Shaping a nanobody against sulfite reductase

An arginine, long and positively charged, sits on a helix of sulfite reductase, in a patch that also holds lysines and a pair of strand tyrosines. This surface was the target for a nanobody, varied in trials that were each compared with the parent, the best design up to that point. All structures and effects came from comparing computer predictions, and none was measured.

Target sequence: MDKEELKKAIYQLIEQSAGKKKYKQADVIKHFRQQGIPDAETKAAIRELIDAGDLIYTYFGGSYIELGEKRKGA

Starting nanobody: QVQLVETGGGLVQPGGSLRLSCTASGFDFYNGLSTWYRQAPGKQRELVAVIDSPGGGQNYTDSVRGRFTISRDNTKNMVYLQMNSLKPEDTAVYYCNVDDSESWGQGTQVTVSS

Folding the sequences together gives this model.
């Protein structure tokens, strides 16, 4: 799975879970590890999504990943 | 597994300052999410501060905002928590964590008492 495919898959995981389940970074890393993706690749892809504003960290009661500000209106 | 070591705790008077340090073997603080938590007796472990990799920024729980600063030294591969204007309610064992892992160090005791 290349980087752009992985980024899309991560985004879709978070998007499909919005309003249902909150994911920590460790949960996302574990999810893709179980599919054979090295942790470092998943972490780098999360980083790119955060830097682009597609995802954000939220810090109420834990460190969770959610859709970014520019995506919530979609 | 990541091995975490917290240092820098101690006994201080209200209004005092401490600087906590976190080292972790097997983790690159530059490219990861690093957090400080604290646990007071009889309470659940709570988030205090978080620092992301470069470009991601920092954040704090409301009760410490403006008084605590999380920072990273990439040369030394260390994460710090500068605690200023300490209050008795800051008394707790402080823990660092990386990528919200299940691995925890022993923590470092901070006691704020007159």
């Amino acid at each position: 799975m290349d980087k752009e495919e992985l980024k899309k898959a991560i985004y879709q995981l978070i998007e499909q879970s919005a309003g249902k389940k909150k994911y920590k970074q460790a949960d996302v890393i574990k999810h893709f590890r179980q599919q054979g993706i090295p942790d470092a690749e998943t972490k780098a892809a999360i980083r790119e999504l955060i830097d682009a504003g597609d995802l954000i960290y939220t810090y109420f009661g834990g460190s969770y990943i959610e859709l970014g500000e520019k995506r919530k209106g979609a | 597994q990541v091995q975490l070591v917290e240092t820098g705790g101690g006994l201080v008077q209200p209004g005092g300052s401490l600087r906590l340090s976190c080292t972790a073997s097997g983790f690159d603080f530059y490219n990861g999410l690093s957090t400080w938590y604290r646990q007071a007796p009889g309470k659940q472990r709570e988030l205090v501060a978080v620092i992301d990799s470069p470009g991601g920024g920092q954040n704090y729980t409301d009760s410490v905002r403006g008084r605590f600063t999380i920072s990273r030294d990439n040369t030394k591969n260390m994460v710090y928590l500068q605690m200023n204007s300490l209050k008795p309610e800051d008394t707790a064992v402080y823990y660092c964590n990386v990528d919200d892992s299940e691995s925890w160090g022993q923590g470092t005791q901070v006691t704020v008492s007159s």

Numbering runs sequentially along each chain, not by an antibody scheme. Substitutions always belong to the nanobody.

The first trial made L33I/G55A, in CDR1 and CDR2, on a starting design with no reliable pose to read contacts from. The pair was predicted to strengthen binding and became the parent. I33 lay against the target's Y57, Y59 and S63, while A55 made no lasting contact. Branched isoleucine may have suited the tyrosine rings, though neither substitution was tested alone.

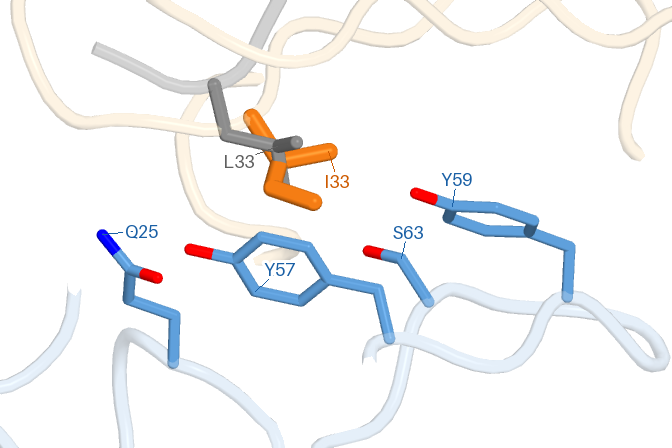
L33I near the target's Y57, Y59 and S63, with the old side chain gray, the new one orange and target residues blue. Each close-up shows one of several predicted models, with close polar atoms joined by dashes; only those that persist from model to model count as bonds in the text.

I33L/S53V/P54W/D99Q came next. I33 had rested on the tyrosines, and S53 and P54 had met the target's R47. D99, in CDR3, had touched the target's Q25, A26 and I29 and formed a salt bridge with K43. The variant was far inferior by the score. It had no dependable pose, perhaps because nonpolar packing and a charge pair were disturbed together.

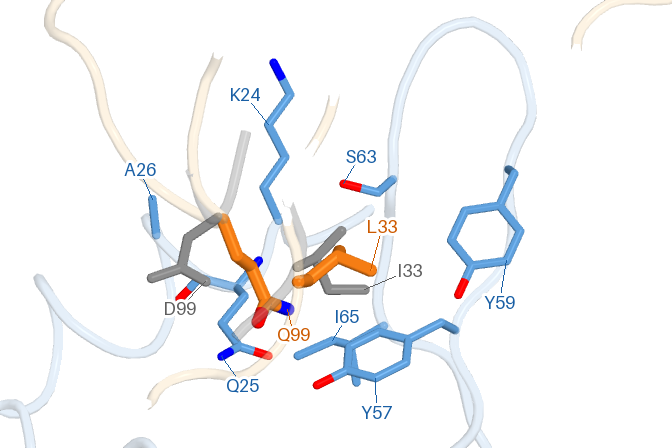
D99Q and I33L overlaid on the parent's pose, near the target's Q25, A26, Y57 and Y59.

V50A/D52E altered two CDR2 residues: V50 had touched the target's Y59, and D52 had touched Y57 and paired with R47. Predicted binding strengthened greatly, and both were kept. A50 and E52 held the same tyrosines, the salt bridge disappeared, and the nanobody's framework L47 reached the target's G62. A smaller residue at 50 may have let the surfaces settle closer.

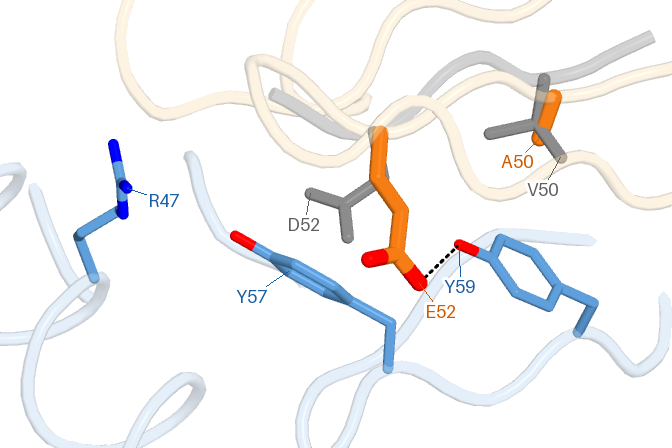
D52E and V50A with the target's R47, Y57 and Y59.

A50V/E52G/P54S replaced residues lying against the target's Y59, Y57 and R47, respectively. It was predicted to weaken binding sharply. No clear pose emerged, possibly because glycine left nothing to cover Y57 and the loop lost proline's stiffness.

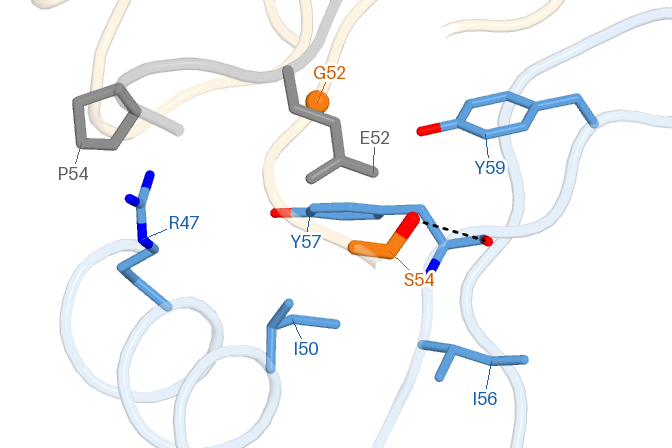
E52G and P54S with the target's R47, Y57 and Y59.

In CDR1, N31Y/G32L added bulk. N31 had lain against the target's K43 and R47 and hydrogen-bonded to Q25 through its backbone, while G32 had only grazed Q25 and Y57. The result was inferior by the score. L32 reached the target's Q25, K43, I46 and R47, but Y31 hardly met K43, and the nanobody's D28 and D99 lost backbone hydrogen bonds. The larger side chains probably displaced their neighbors.

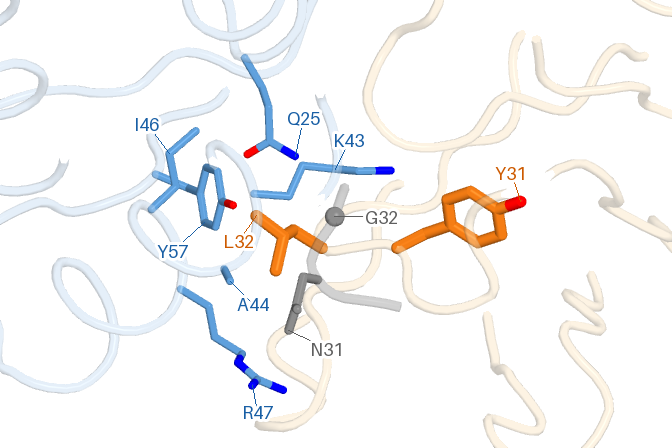
G32L and N31Y with the target's Q25, K43, I46 and R47.

N31P/A50Q/D100S/S101R spanned all three loops. Besides N31 and A50, it replaced D100, which had touched the target's K24 and hydrogen-bonded to S63, and S101, which had brushed A26. Binding was predicted to weaken greatly, and the model found no settled pose. Trading an acid for serine and adding arginine near a lysine may have contributed.

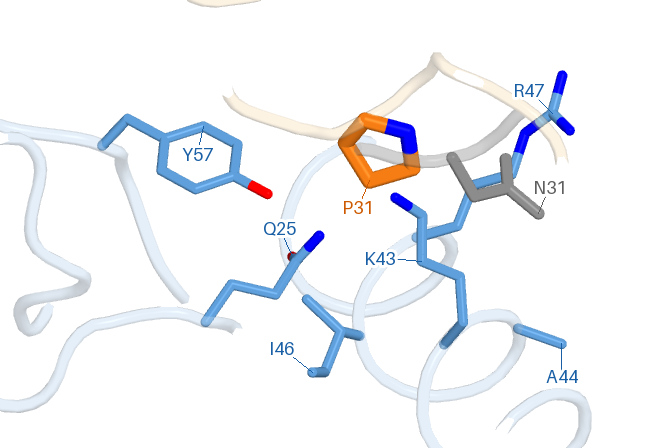
N31P with the target's Q25, K43 and R47.

N31Q/E52S lengthened the residue beside the target's K43 and R47 and shortened the one on Y57. This was far inferior by the score. With no trustworthy pose, the cause stayed uncertain, though serine, like glycine earlier, may have been too short at 52.

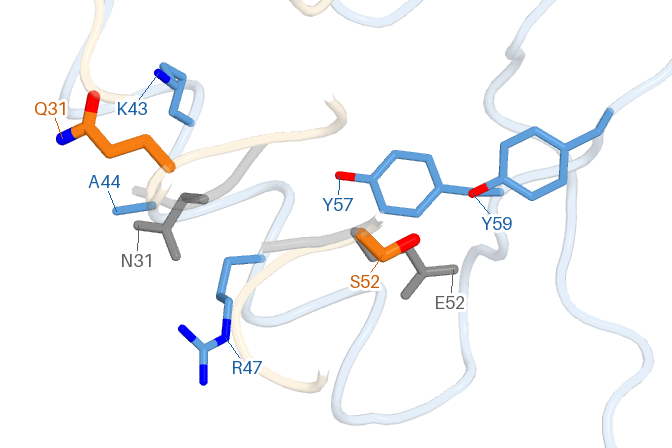
N31Q and E52S overlaid on the parent's pose, near the target's K43, R47 and Y57.

G32S/D99M changed the lightly engaged glycine and the aspartate that held the target's Q25 and A26. Predicted binding fell steeply, and the pose became uncertain. Methionine could not have supplied aspartate's charge or polar oxygens, a plausible cost.

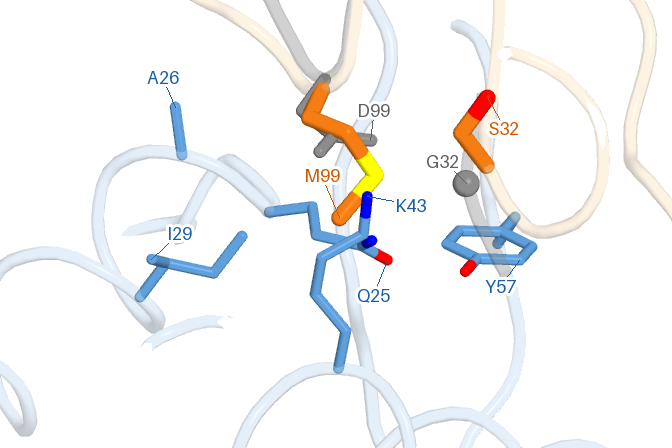
D99M and G32S overlaid on the parent's pose, near the target's Q25, A26 and K43.

Y30W/N31D/G32S rewrote the middle of CDR1, where Y30 had bonded to the target's K43 through its backbone and N31 had lain against K43 and R47. Superior by the score, it became the parent. W30 kept the backbone bond, D31 added a salt bridge to R47, and S32 hydrogen-bonded to K43, although the nanobody's P54 left R47. An acid and a small hydroxyl seemed to suit this basic helix. The tolerance of S32 here also pointed to D99M as the previous trial's main problem.

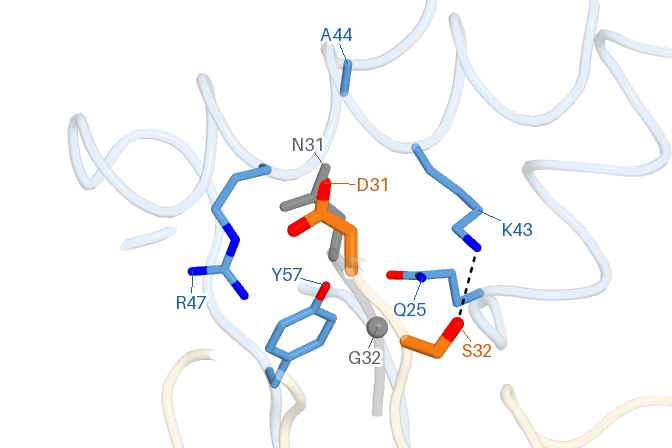
N31D and G32S with the target's Q25, K43 and R47.

S53P/P54G shifted proline back one place in CDR2, between two positions that by then had no stable contact. It was predicted to strengthen binding and was carried forward. P53 nestled against the target's R47 and Y57, with G54 skimming R47. The nanobody's L47, E52 and D99 gained contacts with the target's G61, Y59 and I29, respectively, while W30 lost its bond. The relocated ring probably fitted the surface better.

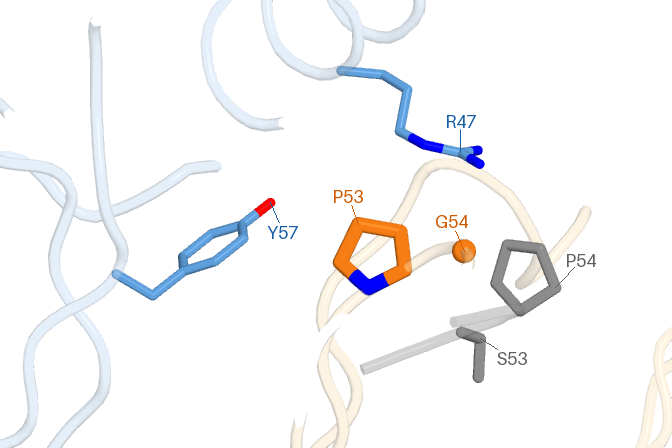
S53P and P54G with the target's R47 and Y57.

D28T/W30S/S34M/G57T worked around the edges. D28 had bonded to the target's K43 through its backbone, W30 had grazed R47, and the other two had made no consistent contact. The set was superior by the score and was adopted. The new residues behaved much like the old, while the nanobody's D99 regained its K43 salt bridge and its L47 left the target's Y59. Any benefit was probably indirect.

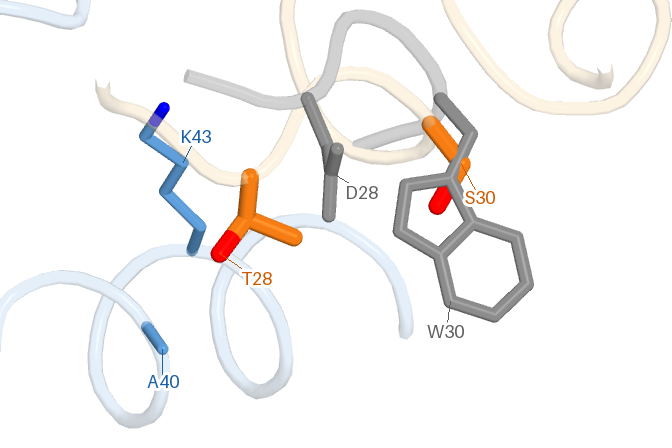
D28T and W30S with the target's A40 and K43.

D100Q/S101V revisited the CDR3 residues at the target's K24, S63 and A26. The pair was predicted to weaken binding severely. No reliable pose remained, suggesting that a longer, neutral amide could not stand in for D100, although valine may have shared the blame.

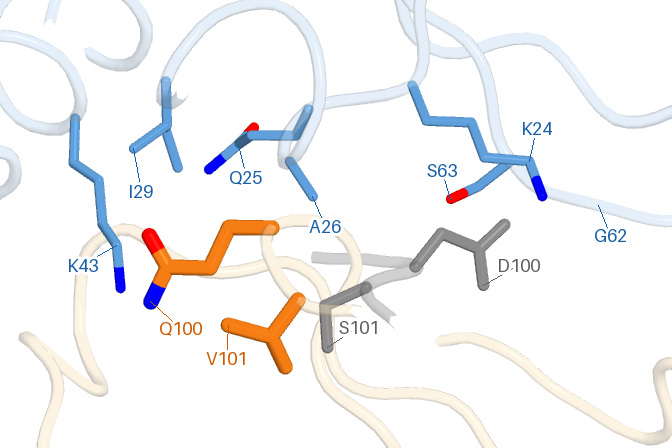
D100Q and S101V overlaid on the parent's pose, near the target's K24, A26 and S63.

T28E/N59Y replaced the threonine bonded to the target's K43 and a CDR2 asparagine resting on the target's Y59. The score was essentially level, so the parent stayed. Both contacts persisted, and the nanobody's L47 returned to the target's Y59. The bond at 28 used the backbone, which likely explained its indifference to the side chain.

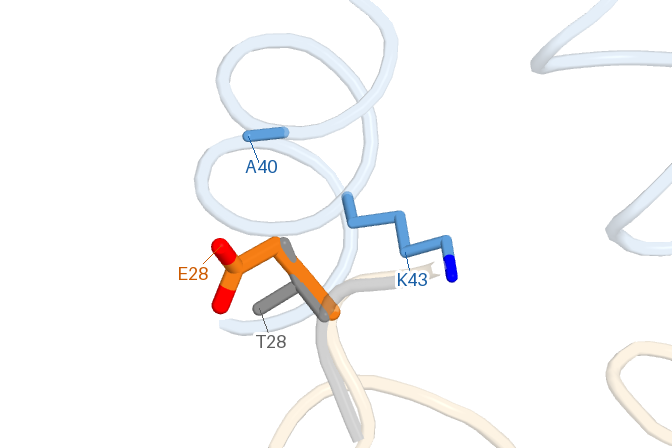
T28E with the target's A40 and K43.

S30A/S32R/P53I/G54A changed S32, hydrogen-bonded to the target's K43, P53, set against R47 and Y57, and two residues that skimmed R47. It proved far inferior by the score and gave no convincing pose. Arginine beside K43 could have brought both crowding and repulsion, and CDR2 may have lost its shape.

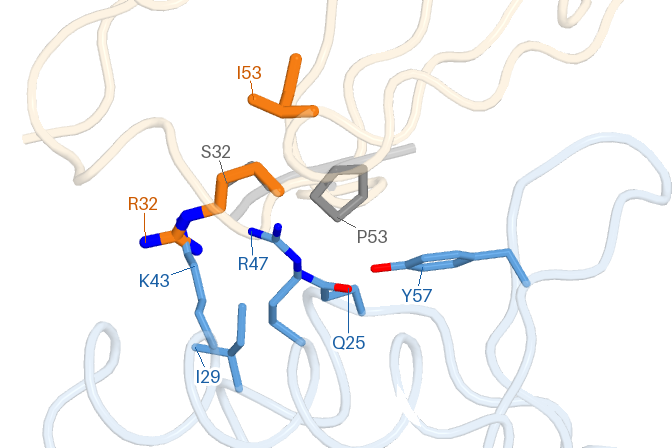
P53I and S32R overlaid on the parent's pose, near the target's K43, R47 and Y57.

I33F/A50L/E52V/D100I replaced three residues on the target's tyrosines, including E52, now hydrogen-bonded to Y59, along with the aspartate at S63. A large weakening of binding was predicted. The pose was unresolved, perhaps because bigger groups crowded the rings while two hydrogen-bonding acids vanished.

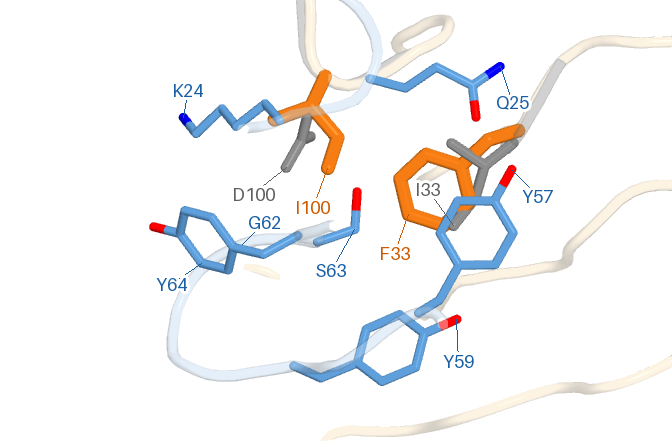
D100I and I33F overlaid on the parent's pose, near the target's K24, Y57, Y59 and S63.

T28A/S30T/V98P altered the backbone partner of the target's K43 and two residues that only brushed R47 and K43. Predicted binding was about unchanged, and the parent was retained. A28 kept the bond and touched the target's A40, T30 still brushed R47, and P98 made no lasting contact. These side chains apparently mattered little.

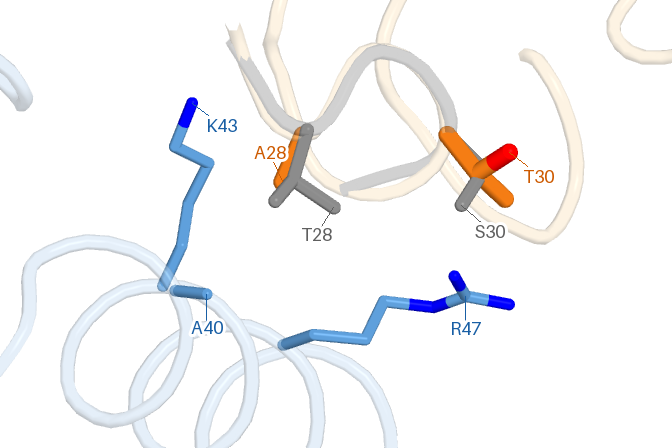
T28A and S30T with the target's A40, K43 and R47.

I33T/P53D/D100Q changed I33, on the target's Q25 and tyrosines, P53, on R47 and Y57, and D100, at K24 and S63. The variant was far inferior by the score, with no firm pose. Polar groups may have suited the tyrosine face poorly, but D100Q had already appeared in a similar collapse.

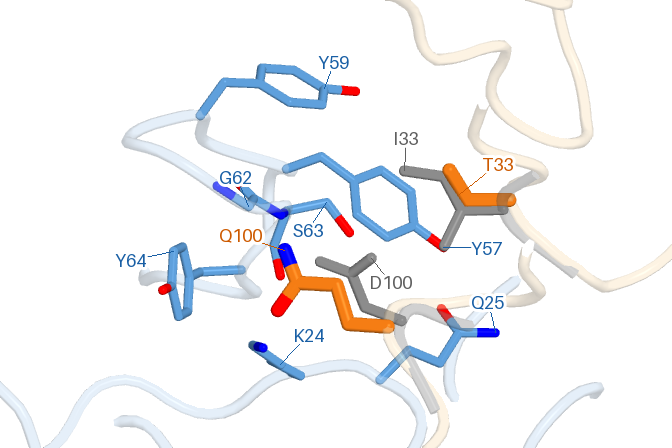
D100Q and I33T overlaid on the parent's pose, near the target's K24, Y57, Y59 and S63.

The best design overall was the one produced by D28T/W30S/S34M/G57T. It was far superior to the start by the score, with a confidently predicted interface.

Final nanobody: QVQLVETGGGLVQPGGSLRLSCTASGFTFSDSIMTWYRQAPGKQRELVAAIEPGAGTQNYTDSVRGRFTISRDNTKNMVYLQMNSLKPEDTAVYYCNVDDSESWGQGTQVTVSS

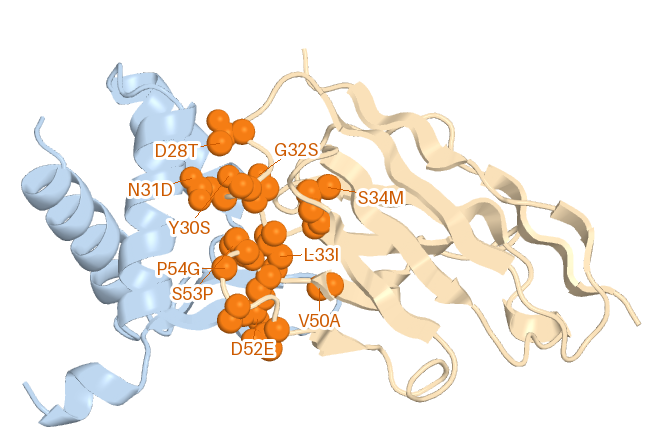
The whole final complex, with the target pale blue, the nanobody pale orange and side chains that differ from the start as orange spheres.

The predictions favored short acidic and polar side chains against the target's basic and polar residues: D31 at R47, S32 at K43, D99 at Q25, A26 and K43, and D100 at K24 and S63. Against the target's Y57 and Y59, they favored compact nonpolar residues, namely I33, A50 and P53, plus E52, long enough to lie along the rings and hydrogen-bond to Y59. The nanobody's L47 covered the target's G61 and G62, while its positions 28, 30 and 59 tolerated varied side chains.

The predictions disfavored variants that removed the acid at 99 or 100, put bulk at 31 and 32, or added arginine near the lysines. The same held for those that replaced I33 or E52 or enlarged A50. Since substitutions always came in groups, these preferences were patterns across trials, and no single residue's contribution was isolated.